User: A lone tryptophan sits in a loop beside the helices of this site on a MarR family transcriptional regulator from Hyphomicrobiales.

The target sequence is: MADEPQICSCAALRQATRHVSRLYDEALAPLGLSLNQYSILAKLSRFGPHTVQALADRLVMDRSTLGHLLRPLERAGWIKIGVSPSDKRQRVISLTPSGSQLMQEAQPLWARAEQRFQSLFGEDNVRMLQTVMKQVIEMDLTRA

The starting minibinder, 78 residues long, is: DDERLAAAFRRFRRFYRYFGAYFNDYFDEYAEGPDDDLDDRIDRLFDRLAARLGLENPRDRFLLYRFLAFLFYLRLRQ

A model of the two together, with the target as the first chain:
């Protein structure tokens, strides 16, 4: 609308995320995975075991939300949550062989969604979007 | 009643094939919700229903947990 005063920046990010995520969720639907759950498995597949805090930090996610997303993955047997050998107060999340097998099926489905997004929005626009989003994530929210 | 929940899960599993992305939105809202003792209640019910249904397949177990979380999410919205 030409006379709309100002849209909330946070709401715009949430709307864009919800809209685009459906493309990936639909691609992953044959496996029953959400994009968030695919992202958890993908980080474990690429970077190996994580403490809960390290994985939460990598996903830019609070521990409570991550904990809720992890439970069905653990109950399915796709991840294992154990005790850290270096600090027994910490939990370490790792991908199981069954989870690795799932990722072999999931990664091509995700890749098709990513290719579709690149095609629809444009590769240059996607690159610009990723650059800007990295800047947003790196912004220090505690700075006066 | 566990028998009614098991029947409801079988219907949910059938529909999940057609509406999985929609239910992913609901699960994401559940995951962002308050952390409380609901997780323990879901876990206990999961153990009972998984045993009753004989669920050993990872995808069926994954879906059962999401079904139960969805039901508790709906109750929180009342």
């Amino acid at each position: 609308m030409a006379d709309e005063p100002q849209i909330c920046s946070c709401a715009a990010l949430r709307q864009a995320t919800r809209h685009v995520s459906r493309l990936y969720d639909e691609a992953l639907a044959p496996l029953g995975l959400s994009l968030n759950q695919y992202s958890i498995l993908a980080k474990l597949s690429r970077f190996g075991p994580h403490t809960v805090q390290a994985l939460a930090d990598r996903l830019v996610m609070d521990r409570s939300t991550l904990g809720h997303l992890l439970r069905p993955l653990e109950r399915a047997g796709w991840i294992k949550i154990g005790v850290s050998p270096s600090d027994k107060r910490q939990r370490v999340i790792s991908l199981t062989p069954s989870g690795s097998q799932l990722m072999q099926e999931a990664q091509p489905l995700w890749a098709r969604a990513e290719q579709r997004f690149q095609s629809l929005f444009g590769e240059d626009n996607v690159r610009m979007l990723q650059t800007v989003m990295k800047q947003v994530i790196e912004m220090d929210l505690t700075r006066a | 009643d566990d028998e009614r929940l098991a029947a409801a899960f079988r219907r949910f599993r059938r529909f999940y094939r057609y509406f999985g992305a929609y239910f992913n939105d609901y699960f994401d809202e559940y995951a962002e919700g308050p952390d409380d003792d609901l997780d323990d209640r879901i876990d206990r019910l999961f153990d009972r229903l998984a045993a009753r249904l004989g669920l050993e397949n990872p995808r069926d177990r994954f879906l059962l947990y999401r079904f139960l979380a969805f039901l508790f999410y709906l109750r929180l919205r009342q």

How do they meet?

Advisor: Binder helix 2 runs from target Arg22 across to His68, helix 3 faces target Arg71 and Arg75, and helix 4 covers target Gly32, Gln37 and that tryptophan, Trp78. All structures and outcomes here are computed predictions, untested by experiment.

User: What does replacing binder Asp39 with Leu do?

Advisor: Predicted binding is essentially unchanged, so the starting design remains the parent, the best so far. This helix 3 position trades a hydrogen bond to target His68 for packing against it, and still touches Arg71.

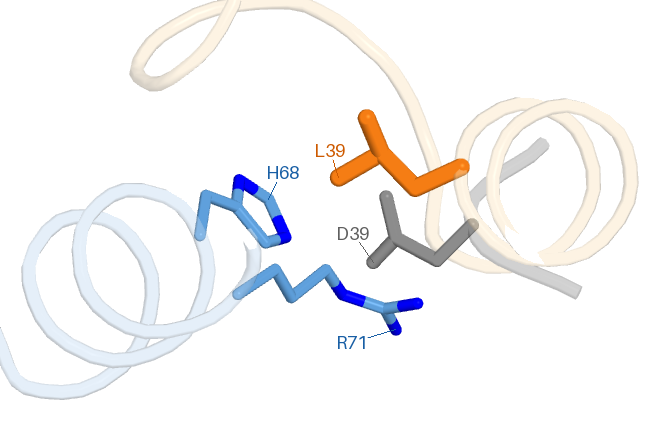
Binder Asp39 to Leu beside target His68 and Arg71, with the old side chain gray, the new one orange and target residues blue. In every panel, a dashed line is a polar contact in that particular model; the description keeps to bonds found in a majority of the models.

User: What about Ala21 to His, Pro34 to Ala, Asp39 to Val and Arg66 to Gln?

Advisor: The modelled interface improves greatly, and this candidate becomes the parent. In a binder loop, Ala34 rests against target His68, where proline had no steady contact, and Val39 packs there in place of aspartate's hydrogen bond. Binder His21 keeps alanine's contacts with target Asp25 and Glu26, while Gln66 loses the hydrogen bond to target Gln37. Nonpolar packing around His68 may help, but no replacement is isolated.

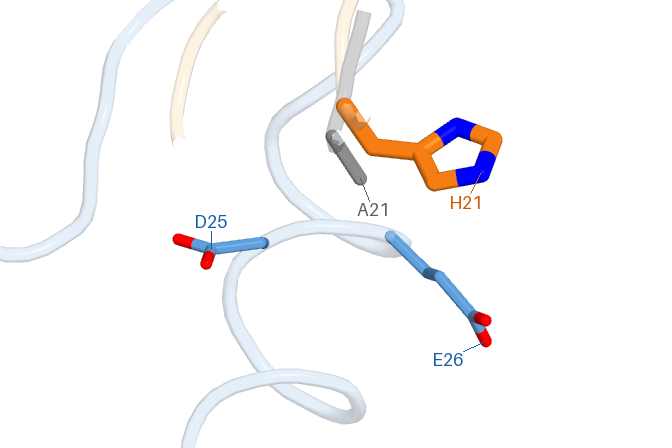
Binder Ala21 to His, with target Asp25 and Glu26.

User: And Glu32 to Ala?

Advisor: It comes out about level in the prediction, and the parent stays. Either side chain on helix 2 only grazes target Thr65, so the charge seems to contribute little.

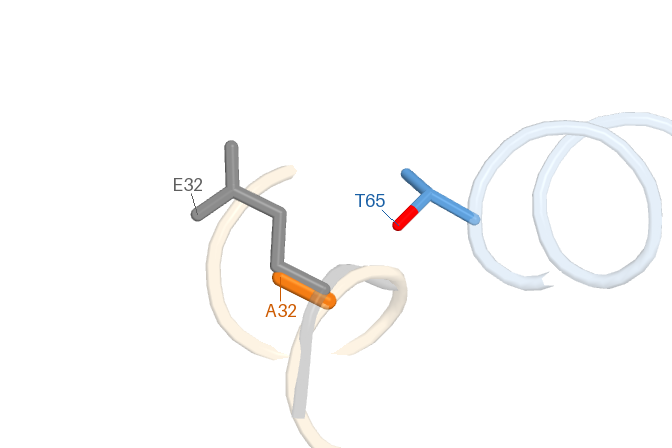
Binder Glu32 to Ala, with target Thr65.

User: How do Ala31 to Leu and Ala34 to Asn fare?

Advisor: The pair underperforms in silico and is dropped. On binder helix 2, Leu31 keeps the backbone hydrogen bond to target His68 and extends its packing from Leu69 to His68 and Pro72. Binder Asn34 swaps packing against His68 for a backbone hydrogen bond. However, binder Phe27 loses target Leu69, suggesting that the added bulk disturbs neighboring packing.

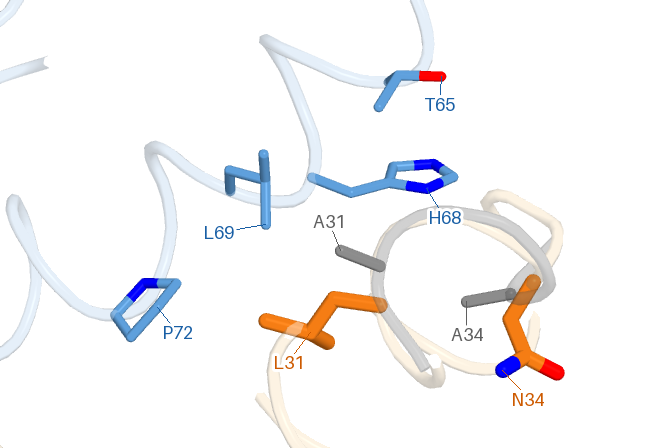
Binder Ala31 to Leu and Ala34 to Asn, with target Thr65, His68, Leu69 and Pro72.

User: What happens with Pro58 to Ile?

Advisor: Predicted binding is sharply reduced, so proline stays. Both residues sit against target Ala76 and Trp78, and the contacts don't explain the loss. Proline's rigid ring may help set the geometry of binder helix 4.

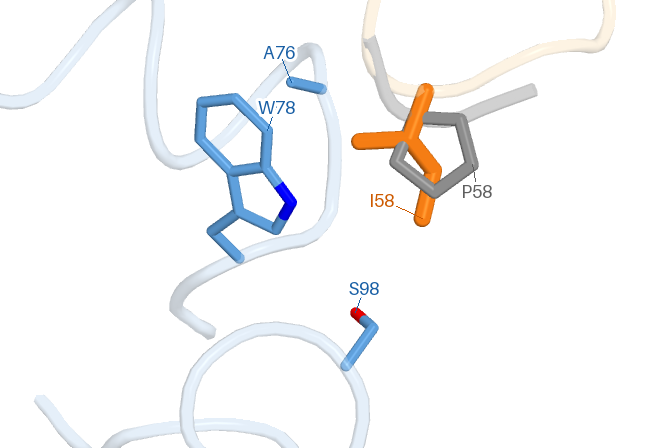
Binder Pro58 to Ile, with target Ala76, Trp78 and Ser98.

User: What of Asp28 to Phe, Ala31 to Val, Phe62 to Met and Tyr65 to Gln?

Advisor: This candidate comes out far behind in the prediction and is discarded. In the parent, Asp28 hydrogen bonds to target Asn36, Ala31 lies against target Leu69, and the two helix 4 rings cover the patch around target Pro72. The candidate cannot be placed reliably on the target, so its contacts are unknown and no single replacement can be blamed.

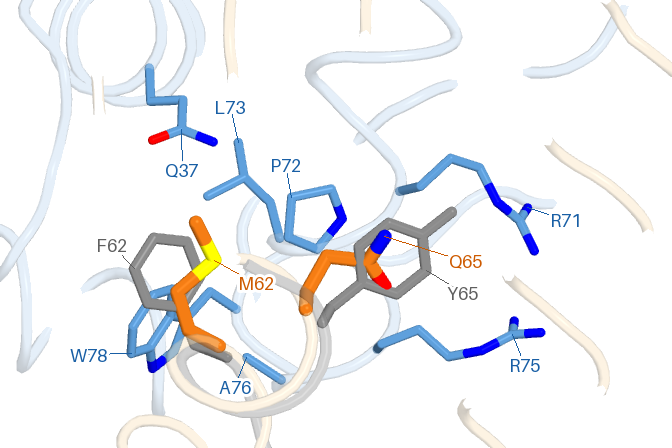
Binder Phe62 to Met and Tyr65 to Gln laid onto the parent's pose, with target residues including Gln37, Pro72, Arg75 and Trp78.

User: And binder Asp25 to Arg?

Advisor: Predicted binding is improved, and Arg25 is carried forward. The old helix 2 aspartate sat near the target's own Asp25, so relief of that repulsion is a plausible cause, although arginine has a like-charged neighbor too, target Arg22. Elsewhere, binder Tyr16 moves its hydrogen bond from the backbone of target Gly32 to that of Pro30.

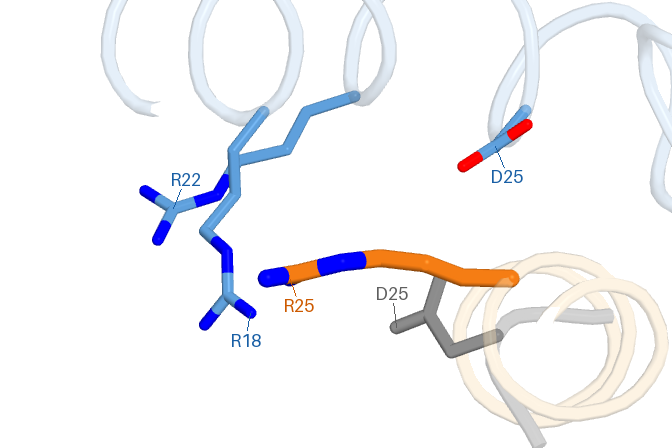
Binder Asp25 to Arg, with target Arg18, Arg22 and Asp25.

User: What do Ala31 to Val and Phe62 to Gln give?

Advisor: The modelled interface deteriorates badly, and neither is kept. Binder Gln62 hydrogen bonds to target Gln37 and the Gly32 backbone and still touches Trp78, but gives up the ring's contacts with Leu33, Pro72 and Leu73. Binder Val31 keeps its packing but loses the backbone hydrogen bond to target His68. Either could be responsible; valine's branching also suits a helix less well than alanine.

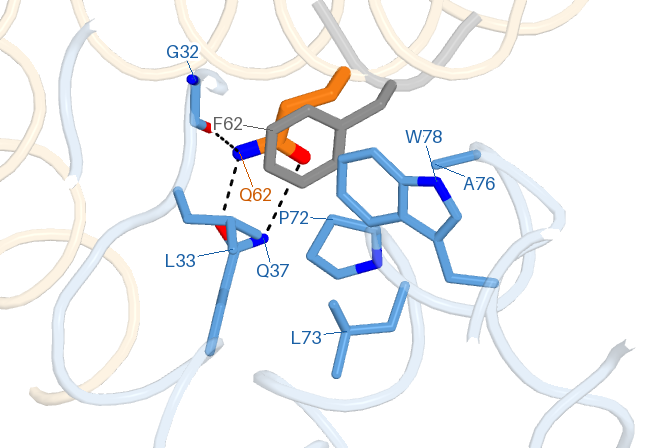
Binder Phe62 to Gln, with target residues including Gly32, Gln37, Pro72 and Trp78.

User: How about Ala34 to Glu, Asp43 to Glu, Phe46 to Tyr and Arg59 to Pro?

Advisor: Predicted binding is reduced, so the parent stands. On helix 3, Glu43 preserves the salt bridges to target Arg71 and Arg75, and Tyr46 leans on Arg75 as phenylalanine did. The cost more likely lies with binder Glu34, which lets go of target His68, or Pro59, which forfeits a salt bridge to target Glu105.

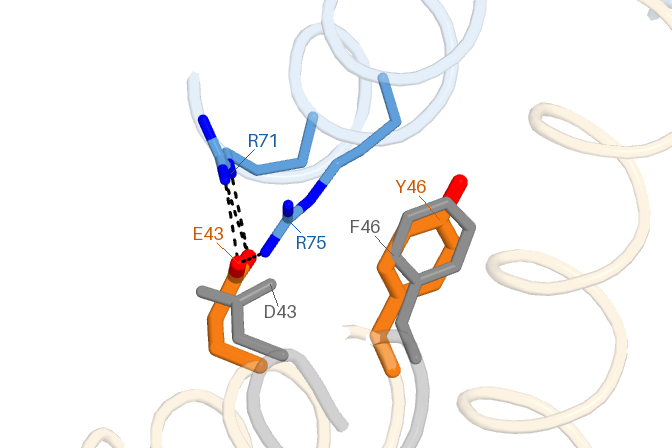
Binder Asp43 to Glu and Phe46 to Tyr, with target Arg71 and Arg75.

User: And Arg17 to Phe with Ala31 to Asn?

Advisor: They underperform heavily in silico and are set aside. On helix 1, Phe17 settles against target Pro30, which arginine only brushed, while binder Tyr16 loses its hold there. Binder Asn31 retains alanine's contacts with target His68 and Leu69. Displacing Tyr16 or putting a polar amide beside that leucine might hurt, though the contacts hardly explain so large a loss.

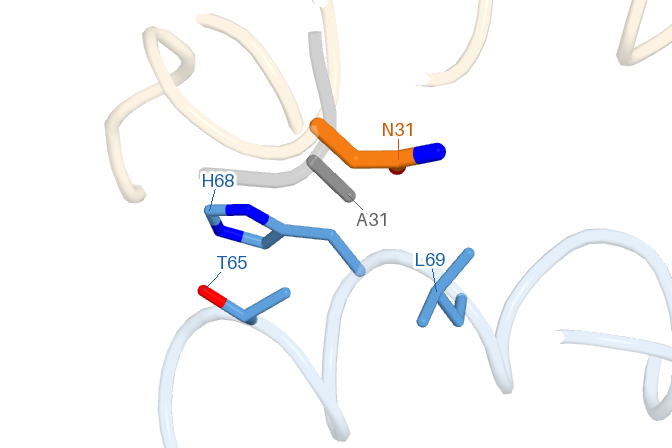
Binder Ala31 to Asn, with target Thr65, His68 and Leu69.

User: What does Pro58 to Ile do now that the parent carries Arg25?

Advisor: It falls far behind in the prediction again and is not kept. Isoleucine still meets target Ala76 and Trp78, which supports the idea that proline supplies shape as well as nonpolar contact.

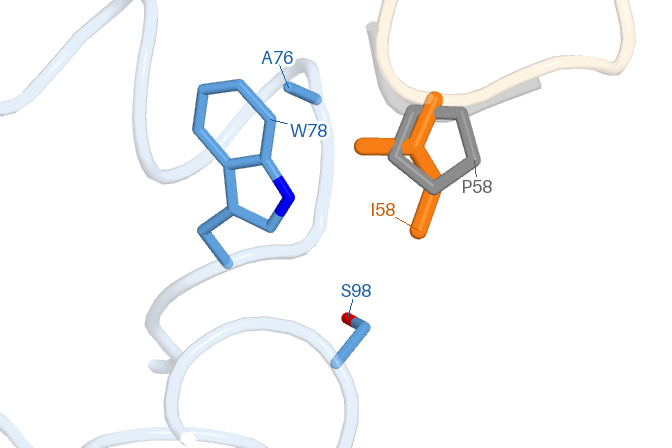
Binder Pro58 to Ile, beside target Ala76, Trp78 and Ser98.

User: What about Gly20 to Pro and Gln66 to Arg?

Advisor: This candidate outperforms the parent in silico and takes its place. Glycine on helix 2 scarcely reached target Ala29, whereas Pro20 lies against target Asp25, Glu26 and Ala29. The restored Arg66 on helix 4 keeps the hydrogen bond that glutamine makes to target Gln37 in the parent, and adds one to the Gly32 backbone. Either gain could matter.

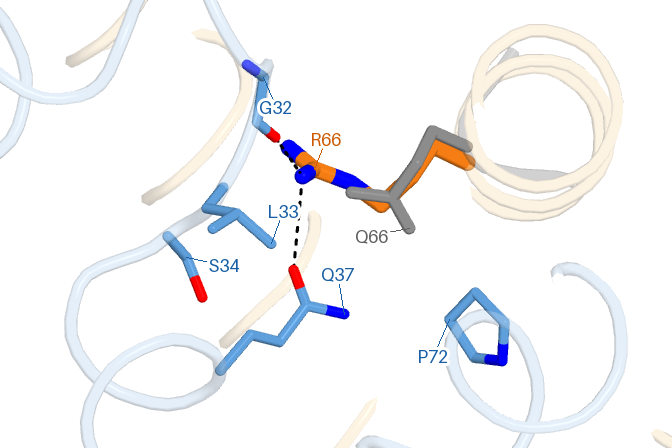
Binder Gln66 to Arg, with target residues including Gly32 and Gln37.

User: And Ala31 to Leu with Glu32 to Asn?

Advisor: Predicted binding is greatly reduced, and both are dropped. Binder Leu31 adds target Pro72 to alanine's contacts, and Asn32 sits more fully against target Thr65. Farther off, binder Tyr16, Arg17 and Pro20 lose contact with target Gly32, Ala29 and Asp25 respectively, as though bulk at one end of helix 2 levers the other away.

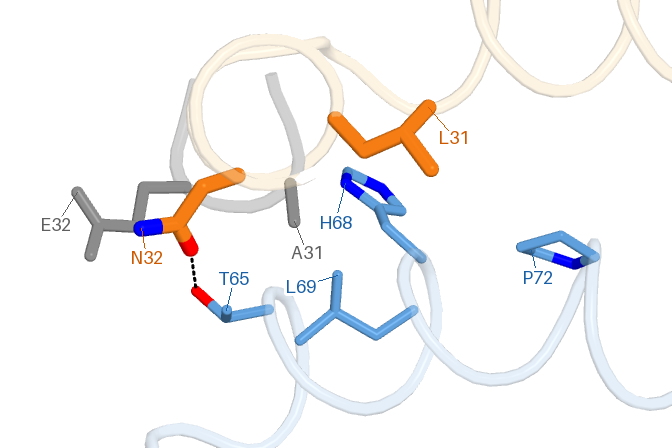
Binder Ala31 to Leu and Glu32 to Asn, with target Thr65, His68, Leu69 and Pro72.

User: How do Asp43 to Glu and Phe62 to Asn fare?

Advisor: The modelled interface improves, giving a new parent. Glu43 maintains the salt bridges to target Arg71 and Arg75. Asn62 exchanges broad aromatic packing for hydrogen bonds to target Gln37 and the Gly32 backbone, while still touching Trp78. Glutamine made the same contacts in a losing candidate, so these bonds alone are no explanation; asparagine's shorter reach or the different accompanying replacement may be the reason.

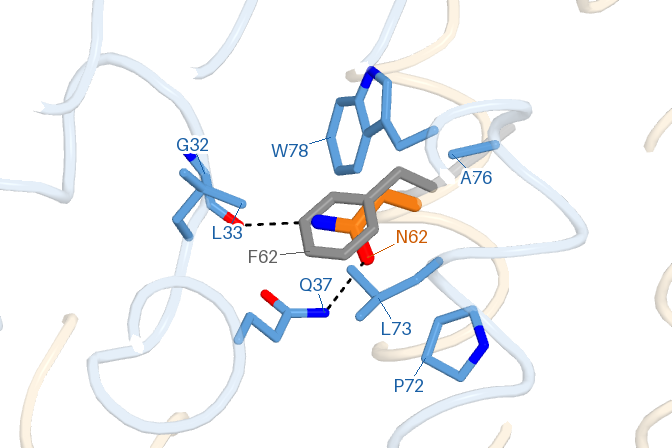
Binder Phe62 to Asn, with target residues including Gly32, Gln37, Pro72 and Trp78.

User: What of Asn24 to Asp, Asp28 to Arg, Ala31 to Ile and Arg66 to Ala?

Advisor: The modelled interface deteriorates severely, so the parent stays. Binder Asp24 puts a negative charge by target Asp25, where asparagine made a hydrogen bond. The others shed hydrogen bonds too: Arg28 to target Asn36, Ile31 from its backbone to target His68, and Ala66 to target Gly32 and Gln37. The losses probably add up.

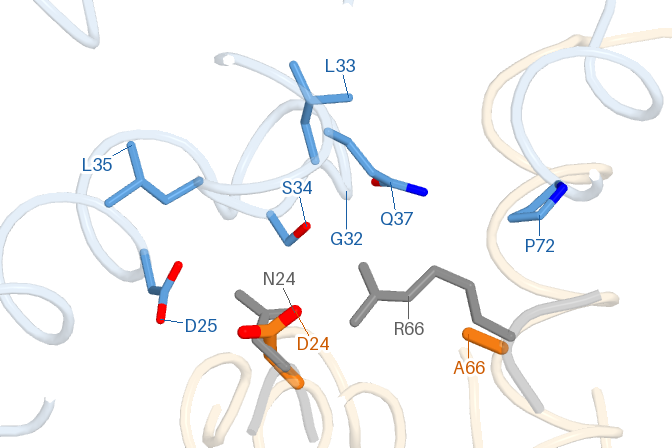
Binder Asn24 to Asp and Arg66 to Ala, with target residues including Asp25, Gly32, Ser34 and Gln37.

User: And Tyr16 to Trp, Arg17 to Gln, Ala34 to His and Arg61 to Glu?

Advisor: Together they come out far behind in the prediction and are discarded. None of the new residues holds a steady contact. Gone are Tyr16's packing with target Ala29 and Gly32, Arg17's light touch on Ala29, Ala34's contact with target His68, and Arg61's hydrogen bond to the target Arg75 backbone, which glutamate's side chain cannot donate.

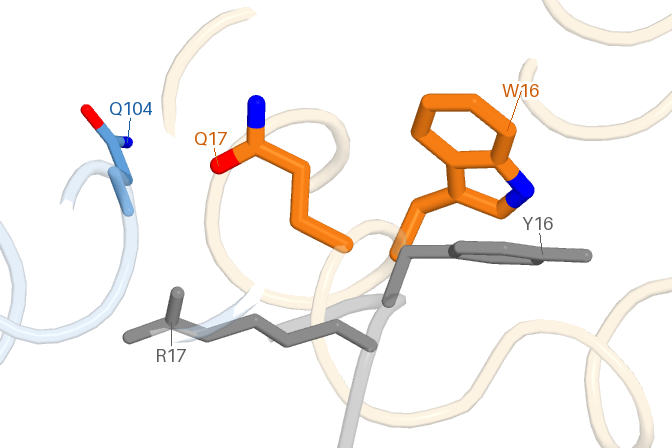
Binder Tyr16 to Trp and Arg17 to Gln, with the old binder laid onto the new pose and target Gln104 drawn.

User: What about Arg25 to His, Phe27 to Leu, Arg59 to Glu and Leu63 to Tyr?

Advisor: Predicted binding is about unchanged, and the parent is retained. His25 avoids arginine's proximity to target Arg18, and Leu27 keeps target Leu69 while trading Pro72 for Gln37. Glu59 loosens contact with target Leu31 and Trp78, whereas Tyr63 tightens it with target Gly32. Gains and losses may cancel.

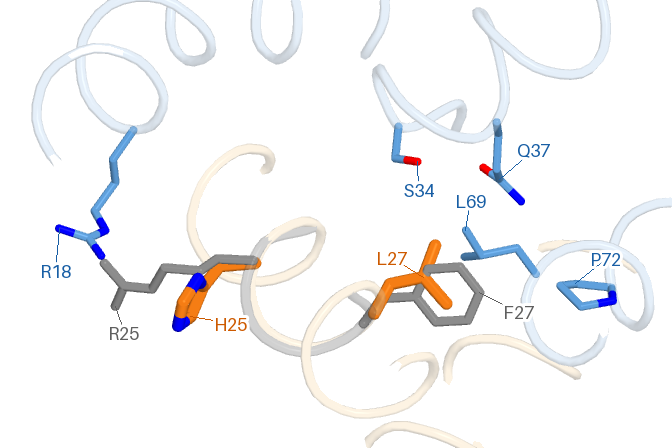
Binder Phe27 to Leu and Arg25 to His, with target Arg18, Ser34, Gln37, Leu69 and Pro72.

User: Which design is best overall?

Advisor: The one carrying Pro20, His21, Arg25, Ala34, Val39, Glu43 and Asn62, with Arg66 restored. It comes out far ahead of the start in the prediction, with a confidently modelled interface.

Its sequence is: DDERLAAAFRRFRRFYRYFPHYFNRYFDEYAEGADDDLVDRIERLFDRLAARLGLENPRDRNLLYRFLAFLFYLRLRQ

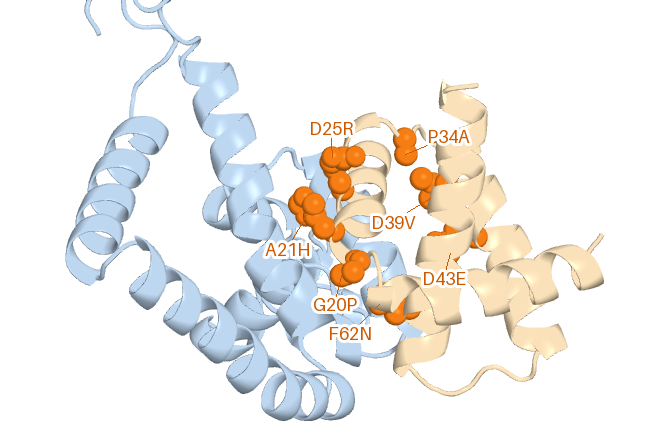
The final complex, with the target pale blue, the binder pale orange and side chains that differ from the start as orange spheres.

User: So what does this target want from a binder?

Advisor: The predictions favor designs with acidic residues at binder positions 43 and 47 facing target Arg75, with aromatic Phe46 and Tyr65 alongside. Hydrogen bonds come from binder Asn62 and Arg66 to target Gly32 and Gln37, from His21 and Asn24 to target Asp25, from Asp28 to target Asn36, and from Arg61 to the target Arg75 backbone. Binder Tyr16 and Pro20 cover target Ala29, small Ala31 and Ala34 fit by target His68, and Pro58 meets target Trp78. Many of these are never varied alone, so their individual worth is uncertain.

The predictions disfavor isoleucine in place of binder Pro58, acidic side chains near target Asp25, and stripping several hydrogen bonds at once. They also favor keeping binder position 31 small: every candidate that enlarges it falls behind, though always alongside other replacements.